Student: A phenylalanine sits at the end of a helix in this site, with leucines and glutamates nearby. The target is an XRE family transcriptional regulator from Pseudomonadota: MSSWDSLIHFRNHNVAFGRALRNLRKTAKLTQEHLGFEAGLDRTYISVLERGERSPTLDTMVSLSEVFGLSISELASHIQSQLDEMRDNQDSSGALDQ

The starting binder is an antibody Fv: VH: QVQLQESGPGLVKPSETLSLTCTVSGFSVHIYQWHWVRQAPGKGLEWLGVITLFLPPKYNTPFTSRLTISVDTSKNQFSLKLSSVTAADTAVYYCARFRVSFSHHWGQGTLVTVSS VL: EIVLTQSPDFQSVTPKEKVTITCRASQSVGNYLHWYQQKPDQSPKLLIKHASELVSGIPSRFSGSGSGTDFTLTINSLEAEDAATYYCQQSSLHTVTFGQGTKLEIK

Folding the sequences together gives this model.
Amino acid sequence: MSSWDSLIHFRNHNVAFGRALRNLRKTAKLTQEHLGFEAGLDRTYISVLERGERSPTLDTMVSLSEVFGLSISELASHIQSQLDEMRDNQDSSGALDQ
Amino acid sequence: QVQLQESGPGLVKPSETLSLTCTVSGFSVHIYQWHWVRQAPGKGLEWLGVITLFLPPKYNTPFTSRLTISVDTSKNQFSLKLSSVTAADTAVYYCARFRVSFSHHWGQGTLVTVSS
Amino acid sequence: EIVLTQSPDFQSVTPKEKVTITCRASQSVGNYLHWYQQKPDQSPKLLIKHASELVSGIPSRFSGSGSGTDFTLTINSLEAEDAATYYCQQSSLHTVTFGQGTKLEIK
Repeated sequence: MSSWDSLIHFRNHNVAFGRALRNLRKTAKLTQEHLGFEAGLDRTYISVLERGERSPTLDTMVSLSEVFGLSISELASHIQSQLDEMRDNQDSSGALDQ
Repeated sequence: QVQLQESGPGLVKPSETLSLTCTVSGFSVHIYQWHWVRQAPGKGLEWLGVITLFLPPKYNTPFTSRLTISVDTSKNQFSLKLSSVTAADTAVYYCARFRVSFSHHWGQGTLVTVSS
Repeated sequence: EIVLTQSPDFQSVTPKEKVTITCRASQSVGNYLHWYQQKPDQSPKLLIKHASELVSGIPSRFSGSGSGTDFTLTINSLEAEDAATYYCQQSSLHTVTFGQGTKLEIK
């Protein structure tokens, strides 16, 4: 098993989290700065998370879930939806499977 | 500073619909969870339900057939409608934001009397 | 449905004495049990969160203990301003339940 496969899997989860976070923030009509203020996080850290460049800590996920009025499991459902969408888009393109 | 203020008619006739609005200032109704609680004169606190932007509202079981909670994001308000009221629905009605990790915010309450 | 039962319903207490109020849940709520104080014509005020965490600004004479189904609020040296009604509250996955309340009066 190559480390390349592990890195791709890890990155996909961070990208999914970032997309879920951005979608929730935009639906709530918050800027990154305003979301950071409510969650007790730096605006730049919010930007890094939304781009999928870092994995959020559990503390970060709890803080963000409370801002959106969601449980951790409900936040995780938003992340899972993005993982599913990313997989479906990859399957639709077909390039890597073929 | 977060402030919540209940508004609506103080008197409602039996069998009609009780309608209240909570105006949120200093904060966006788009985030967190927003609750309604009532207290009949001389009685305890009774939770009615909750709404958030991202989830369907949840209601306390006795009220599921009569209660509607909604949010109006353009006015930064959330609302309660309780249909088919009786004298038993006479109470002080509070809107609240419960954020257990930090602090809770309550409105000052508004008395609604159901009377002929 | 989770039912919270408080005891006693009413208690008349001499100043500076210790007061104990209990709350029993019909099923385990972990530590998601909170205590409120309500004075006449006022909104409820949070005292204790997560069974035992004193809220900032609340006097240290208030304390909470317990987990699961049996919880206790203690006031170690009652003051006149503590005359109020006290409620336990549980929260779980977006829903809330209150105990029936305990009224404290000063002798």

How should I read the comparisons?

Tutor: Every structure is a computational prediction, and each effect on binding is likewise computed rather than measured in an experiment. Heavy- and light-chain residues carry H: and L:, target residues have no prefix, and numbering is sequential along each chain. Each design is compared with the parent sequence, the best so far.

Student: What does H:Y32→P + H:L53→V do? The tyrosine hydrogen-bonds to E38, touches E66 and V67, and pairs backbones with V67. The leucine rests on T27 and A28.

Tutor: The modelled interface deteriorates sharply, leaving no reliable pose to inspect. Proline lacks a backbone NH and may disrupt the V67 pairing, though either mutation could contribute.

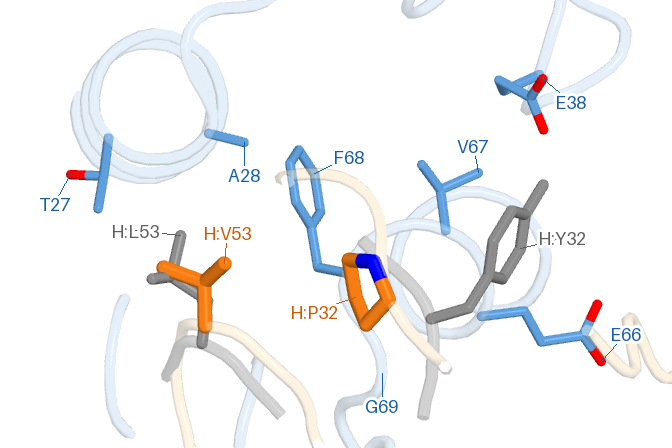
H:Y32→P + H:L53→V near T27, A28, E38 and V67, with old side chains gray, new ones orange and target residues blue. Each close-up shows one of several predicted models, with close polar atoms joined by dashes; the description keeps to bonds found in a majority of the models.

Student: And H:Y32→F + H:T52→S + H:S101→R? The old residues hydrogen-bond to E38, the F68 backbone and E66, respectively.

Tutor: This design is predicted to bind better and becomes the parent sequence. All three bonds disappear, but phenylalanine keeps the ring packing and V67 pairing, and H:V100 gains contact with E66 and G69. The contacts do not clearly explain the gain.

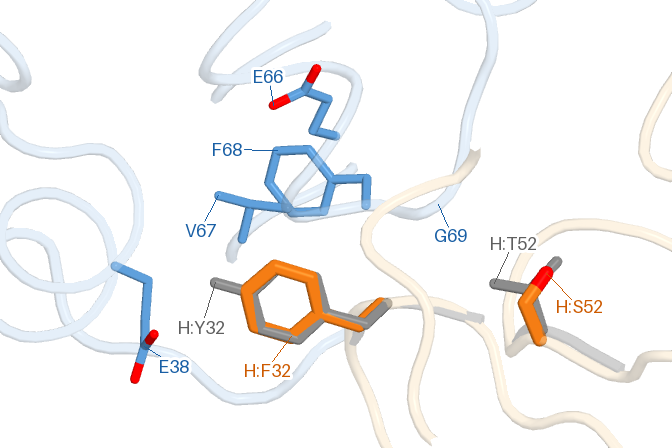
H:Y32→F + H:T52→S beside E38, V67, F68 and G69.

Student: What about H:H30→N + H:R101→S? The histidine touches A28, while the arginine has no lasting partner.

Tutor: The modelled interface improves, and both mutations are carried forward. H:N30 hydrogen-bonds to the A28 backbone, H:S101 and the H:V100 backbone bond to E66, and H:R99 forms a salt bridge with E38. Short polar side chains seem to suit both mutated positions.

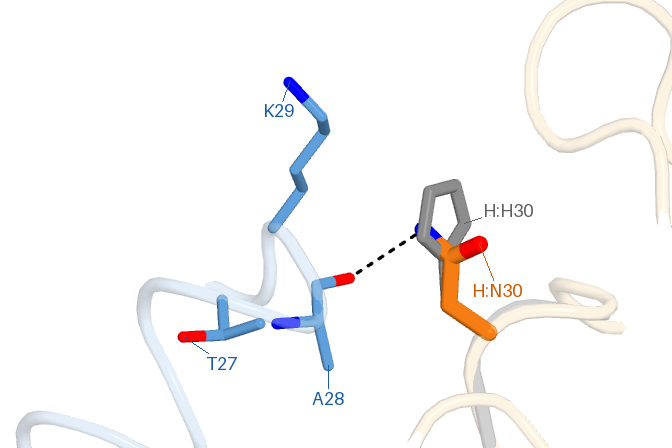
H:H30→N beside T27, A28 and K29.

Student: H:I31 lies against L30, E38 and V67, and H:S52 grazes G69. How does H:I31→V + H:S52→T fare?

Tutor: It is predicted to bind worse. Threonine regains the F68 backbone bond, but valine, one carbon shorter than isoleucine, loses E38. The lost packing may outweigh the added bond.

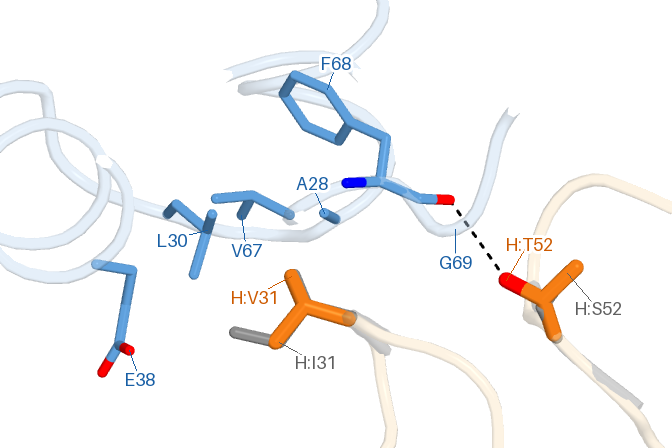
H:I31→V + H:S52→T with L30, E38, V67 and F68.

Student: And H:S52→D + H:L55→I? That serine only brushes G69, while the leucine sits against L70 and E74.

Tutor: Predicted binding is far worse. Aspartate presses on G69, and isoleucine scarcely reaches L70 or E74. A carboxylate near backbone carbonyls may be costly, as may the altered branching at H:55.

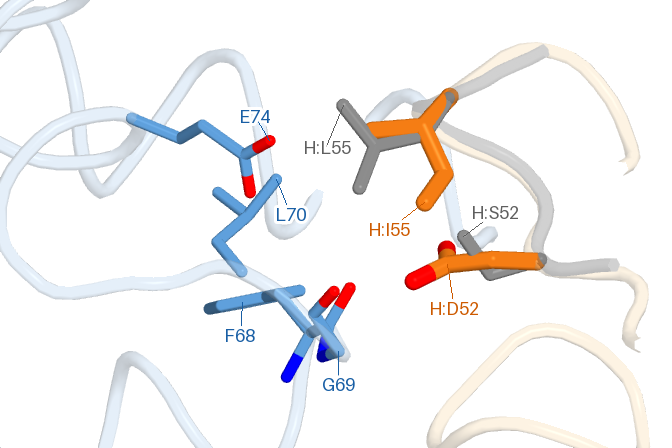
H:S52→D + H:L55→I near G69, L70 and E74.

Student: What of H:F32→G + H:S52→V + H:R99→M? The ring covers E38 and V67, the serine skims G69, and the arginine bonds to E38 and touches E66.

Tutor: The modelled interface deteriorates. Glycine retains only the V67 backbone bond, valine contacts G69, and methionine touches only E66. Losing both the ring and the positive charge beside E38 is a plausible cause.

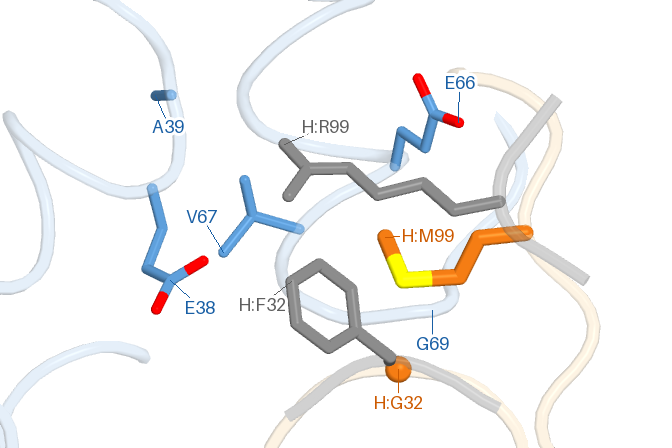
H:F32→G + H:R99→M around E38, E66 and V67.

Student: H:F54 nestles among L24, T27, A28 and F68, and H:S101 bonds to E66. What happens with H:F54→I + H:S101→K?

Tutor: The design is predicted to bind much worse. Isoleucine trades A28 and F68 for L70, and lysine hardly reaches S63 or E66. Lost aromatic packing and hydrogen bonds probably both matter, and an opposite charge does not guarantee a salt bridge.

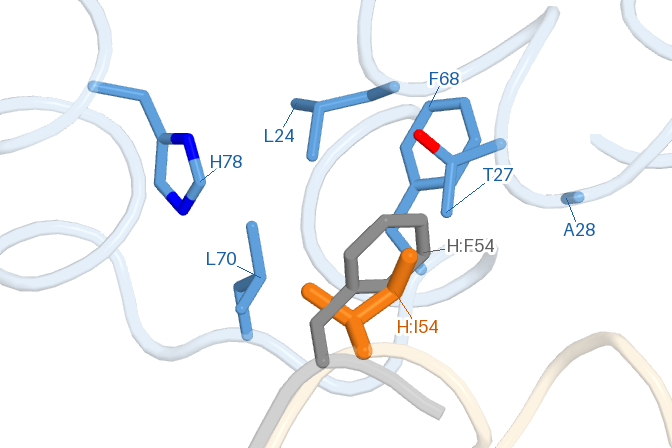
H:F54→I among L24, T27, A28, F68 and L70.

Student: How about H:F32→S + H:V100→Y? The phenylalanine contacts E38 and V67, and the valine's backbone bonds to E66.

Tutor: Predicted binding is essentially unchanged, so the parent sequence stays. Serine keeps the V67 backbone bond, tyrosine spreads over E66, L70 and S71, and H:S101 lets go of E66. The new packing may offset the losses.

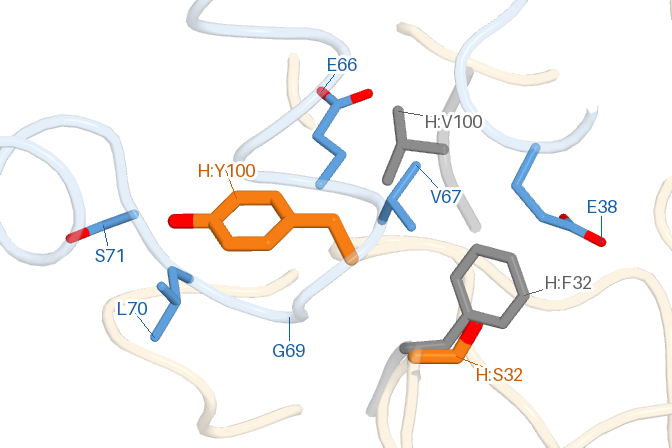
H:F32→S + H:V100→Y near E66, V67, L70 and S71.

Student: And H:Q33→Y + H:F54→L? The glutamine touches G69 and bonds to its backbone, while the phenylalanine fills the patch around L24 and F68.

Tutor: Here the modelled interface deteriorates severely. Tyrosine bonds to the backbone from G69 through S71, but leucine touches only L70. The extra bonds apparently cannot make up for vacating the hydrophobic patch, although the tyrosine's bulk could also hurt.

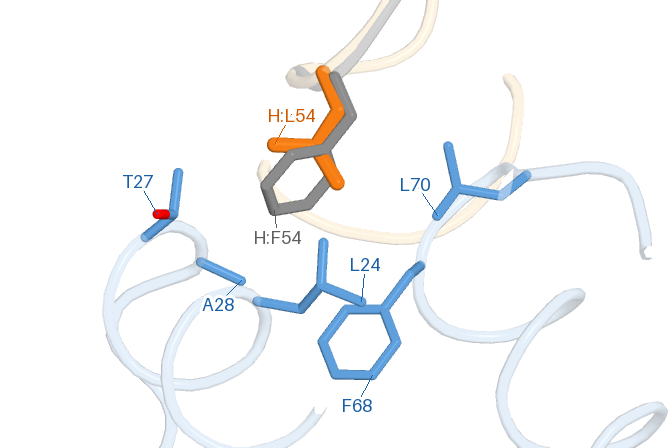
H:F54→L with L24, T27, A28, F68 and L70.

Student: With H:F32 against E38 and V67, and the H:V100 backbone bonded to E66, what does H:F32→Y + H:V100→G do?

Tutor: The modelled interface improves, making this the parent sequence. Tyrosine hydrogen-bonds to E38 and adds contact with E66, which glycine only grazes. H:R99 switches its salt bridge from E38 to E66. The hydroxyl may help engage both glutamates, or glycine may let the loop settle.

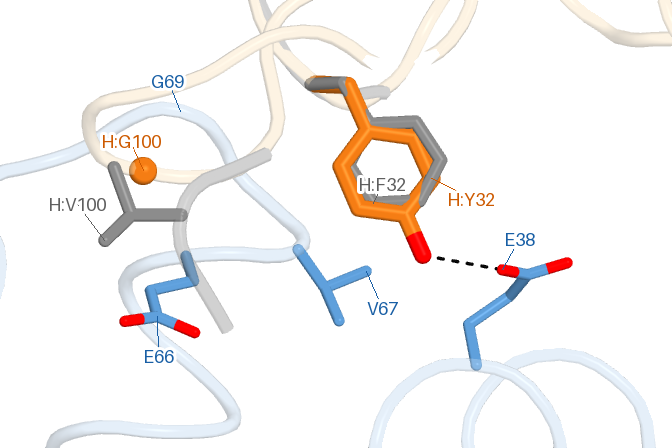
H:F32→Y + H:V100→G beside E38, E66 and V67.

Student: What about H:Y32→G + H:R99→M? Both old residues contact E38 and E66, and the tyrosine also holds V67.

Tutor: It is predicted to bind far worse. Glycine keeps just the V67 backbone bond, and methionine finds no stable contact. Both glutamates lose partners, which likely explains the drop.

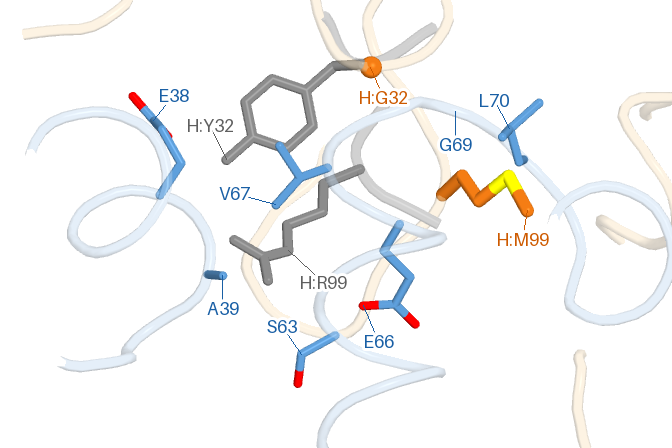
H:Y32→G + H:R99→M near E38, E66 and V67.

Student: And H:I31→T + H:L53→P + H:F54→I? The isoleucine meets L30, E38 and V67. The other two share T27 and A28, with the ring also reaching L24 and F68.

Tutor: The modelled interface deteriorates greatly. Threonine keeps the same neighbours, proline touches A28 and F68, and H:I54 exchanges A28 for L70. With so much contact surviving, the cause is unclear, though added polarity or poorer shape could contribute.

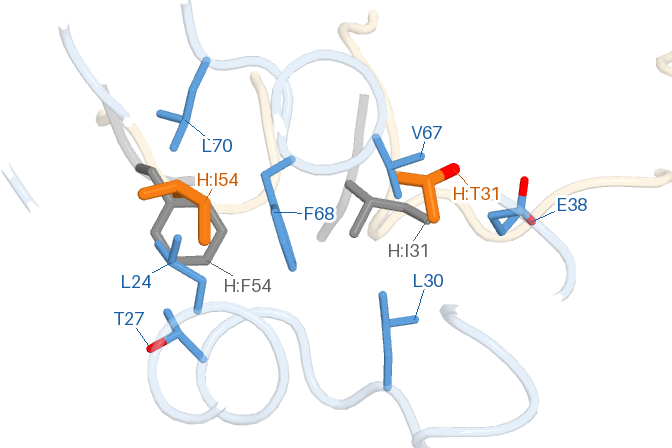
H:I31→T + H:F54→I among L24, L30, E38, V67 and F68.

Student: H:N30 bonds to the A28 backbone, and H:L53 leans on T27 and A28. How does H:N30→I + H:L53→V compare?

Tutor: Predicted binding is worse. Isoleucine still touches A28, but its side chain cannot hydrogen-bond, and valine seems too short to stay on the target.

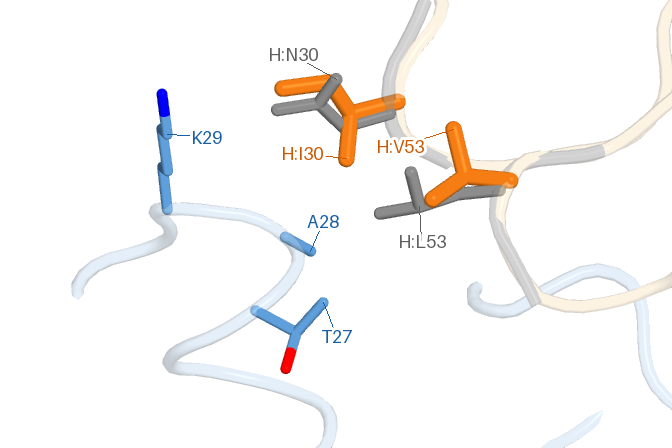
H:N30→I + H:L53→V beside T27, A28 and K29.

Student: What of H:N30→E + H:Y32→K, replacing the hydrogen-bond partners of A28 and E38?

Tutor: This design is predicted to bind much worse. Lysine forms a salt bridge with E38 and keeps V67 but loses E66, while glutamate leaves A28 for K29. Charge pairing appears not to repay the lost ring and A28 bond.

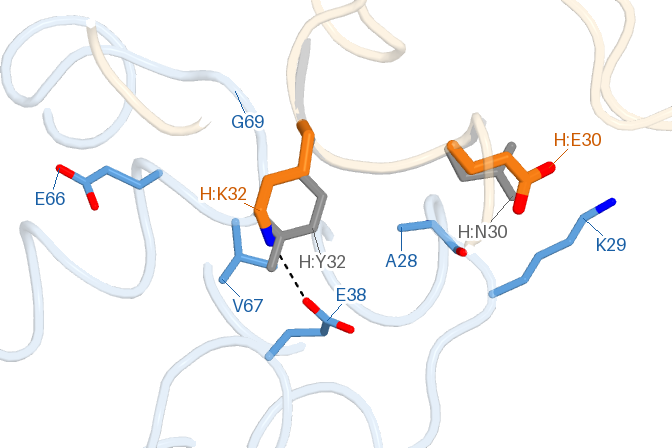
H:N30→E + H:Y32→K near A28, K29, E38 and V67.

Student: How does H:Q33→Y + H:F54→L behave in the current parent sequence? The glutamine still holds G69, and the ring L24, T27, A28 and F68.

Tutor: Again the modelled interface deteriorates sharply. Tyrosine bonds to the L70 backbone, and leucine reaches L24, T27 and L70 but misses A28 and F68. Leucine may fill this space poorly, though its effect is not isolated.

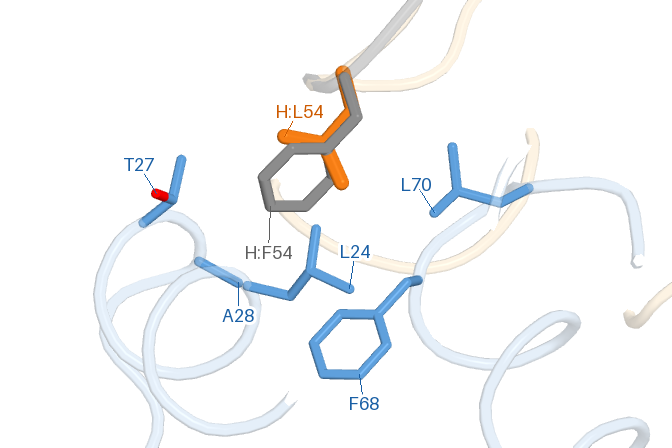
H:F54→L amid L24, T27, A28, F68 and L70.

Student: And H:I31→L + H:Y32→G + H:R99→M? The isoleucine touches L30, E38 and V67, and the other two engage E38 and E66.

Tutor: Far worse binding is predicted. Leucine adds F68 to the old contacts, glycine keeps only its backbone bond, and methionine touches V67. The added packing seems unable to replace the polar bonds to the glutamates.

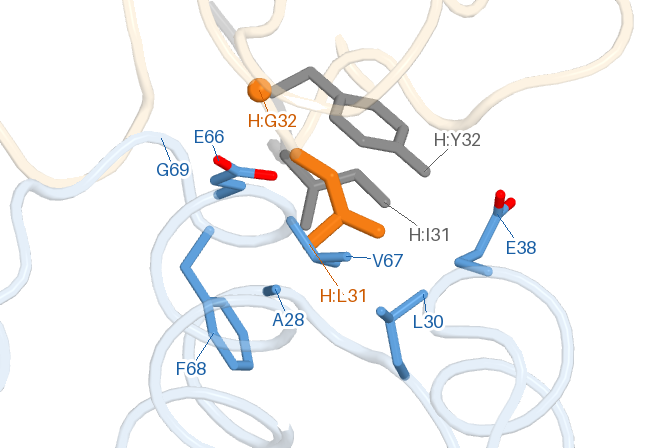
H:I31→L + H:Y32→G with L30, E38, V67 and F68.

Student: What happens with H:L53→G + H:F54→Y? Both old residues cover T27 and A28, and the ring also meets L24 and F68.

Tutor: The modelled interface deteriorates badly. Tyrosine bonds to the L24 backbone and keeps the ring's neighbours except A28, while glycine makes no lasting contact. Removing the leucine or placing a hydroxyl in a nonpolar patch could be responsible.

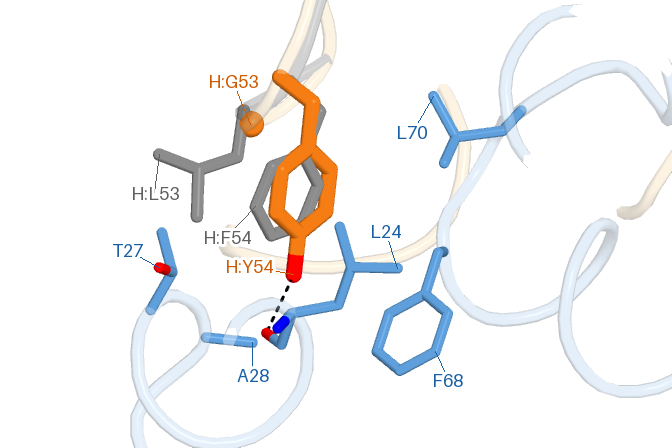
H:L53→G + H:F54→Y near L24, T27, A28 and F68.

Student: Which design ranks highest overall?

Tutor: The one that differs from the start by H:H30→N + H:T52→S + H:V100→G, and it is predicted to bind far better than that starting design: VH: QVQLQESGPGLVKPSETLSLTCTVSGFSVNIYQWHWVRQAPGKGLEWLGVISLFLPPKYNTPFTSRLTISVDTSKNQFSLKLSSVTAADTAVYYCARFRGSFSHHWGQGTLVTVSS VL: EIVLTQSPDFQSVTPKEKVTITCRASQSVGNYLHWYQQKPDQSPKLLIKHASELVSGIPSRFSGSGSGTDFTLTINSLEAEDAATYYCQQSSLHTVTFGQGTKLEIK

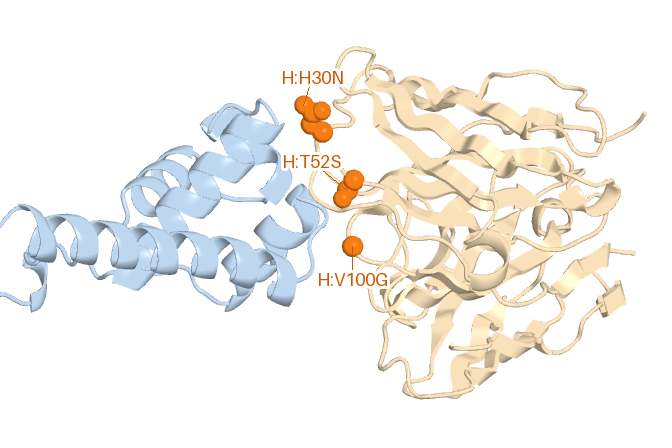
The whole final complex, with the target pale blue, the binder pale orange and side chains that differ from the start as orange spheres.

Student: So what does this target want from a binder?

Tutor: The predictions favor hydrophobic side chains of particular shapes: H:F54 and H:L53 over the patch formed by L24, T27, A28 and F68, H:I31 against L30 and V67, and H:L55 against L70. At the glutamates, they favor H:Y32 bonding to E38 while its backbone pairs with V67, and H:R99 linking the E38 backbone to E66.

Around these, they favor the amides H:N30 and H:Q33 bonding to the target backbone, and small residues at H:52, H:100 and H:101, though tyrosine at H:100 is tolerated alongside serine at H:32. H:F27 on E38 and L:H94 on E74 also belong to the interface but are never varied.

They disfavor shortening H:L53, replacing H:F54, putting proline at H:32, or removing the H:32 ring and the H:99 charge together. A new hydrogen bond or salt bridge does not reliably compensate for lost packing. Because every design combines mutations, these preferences for single positions remain inferences.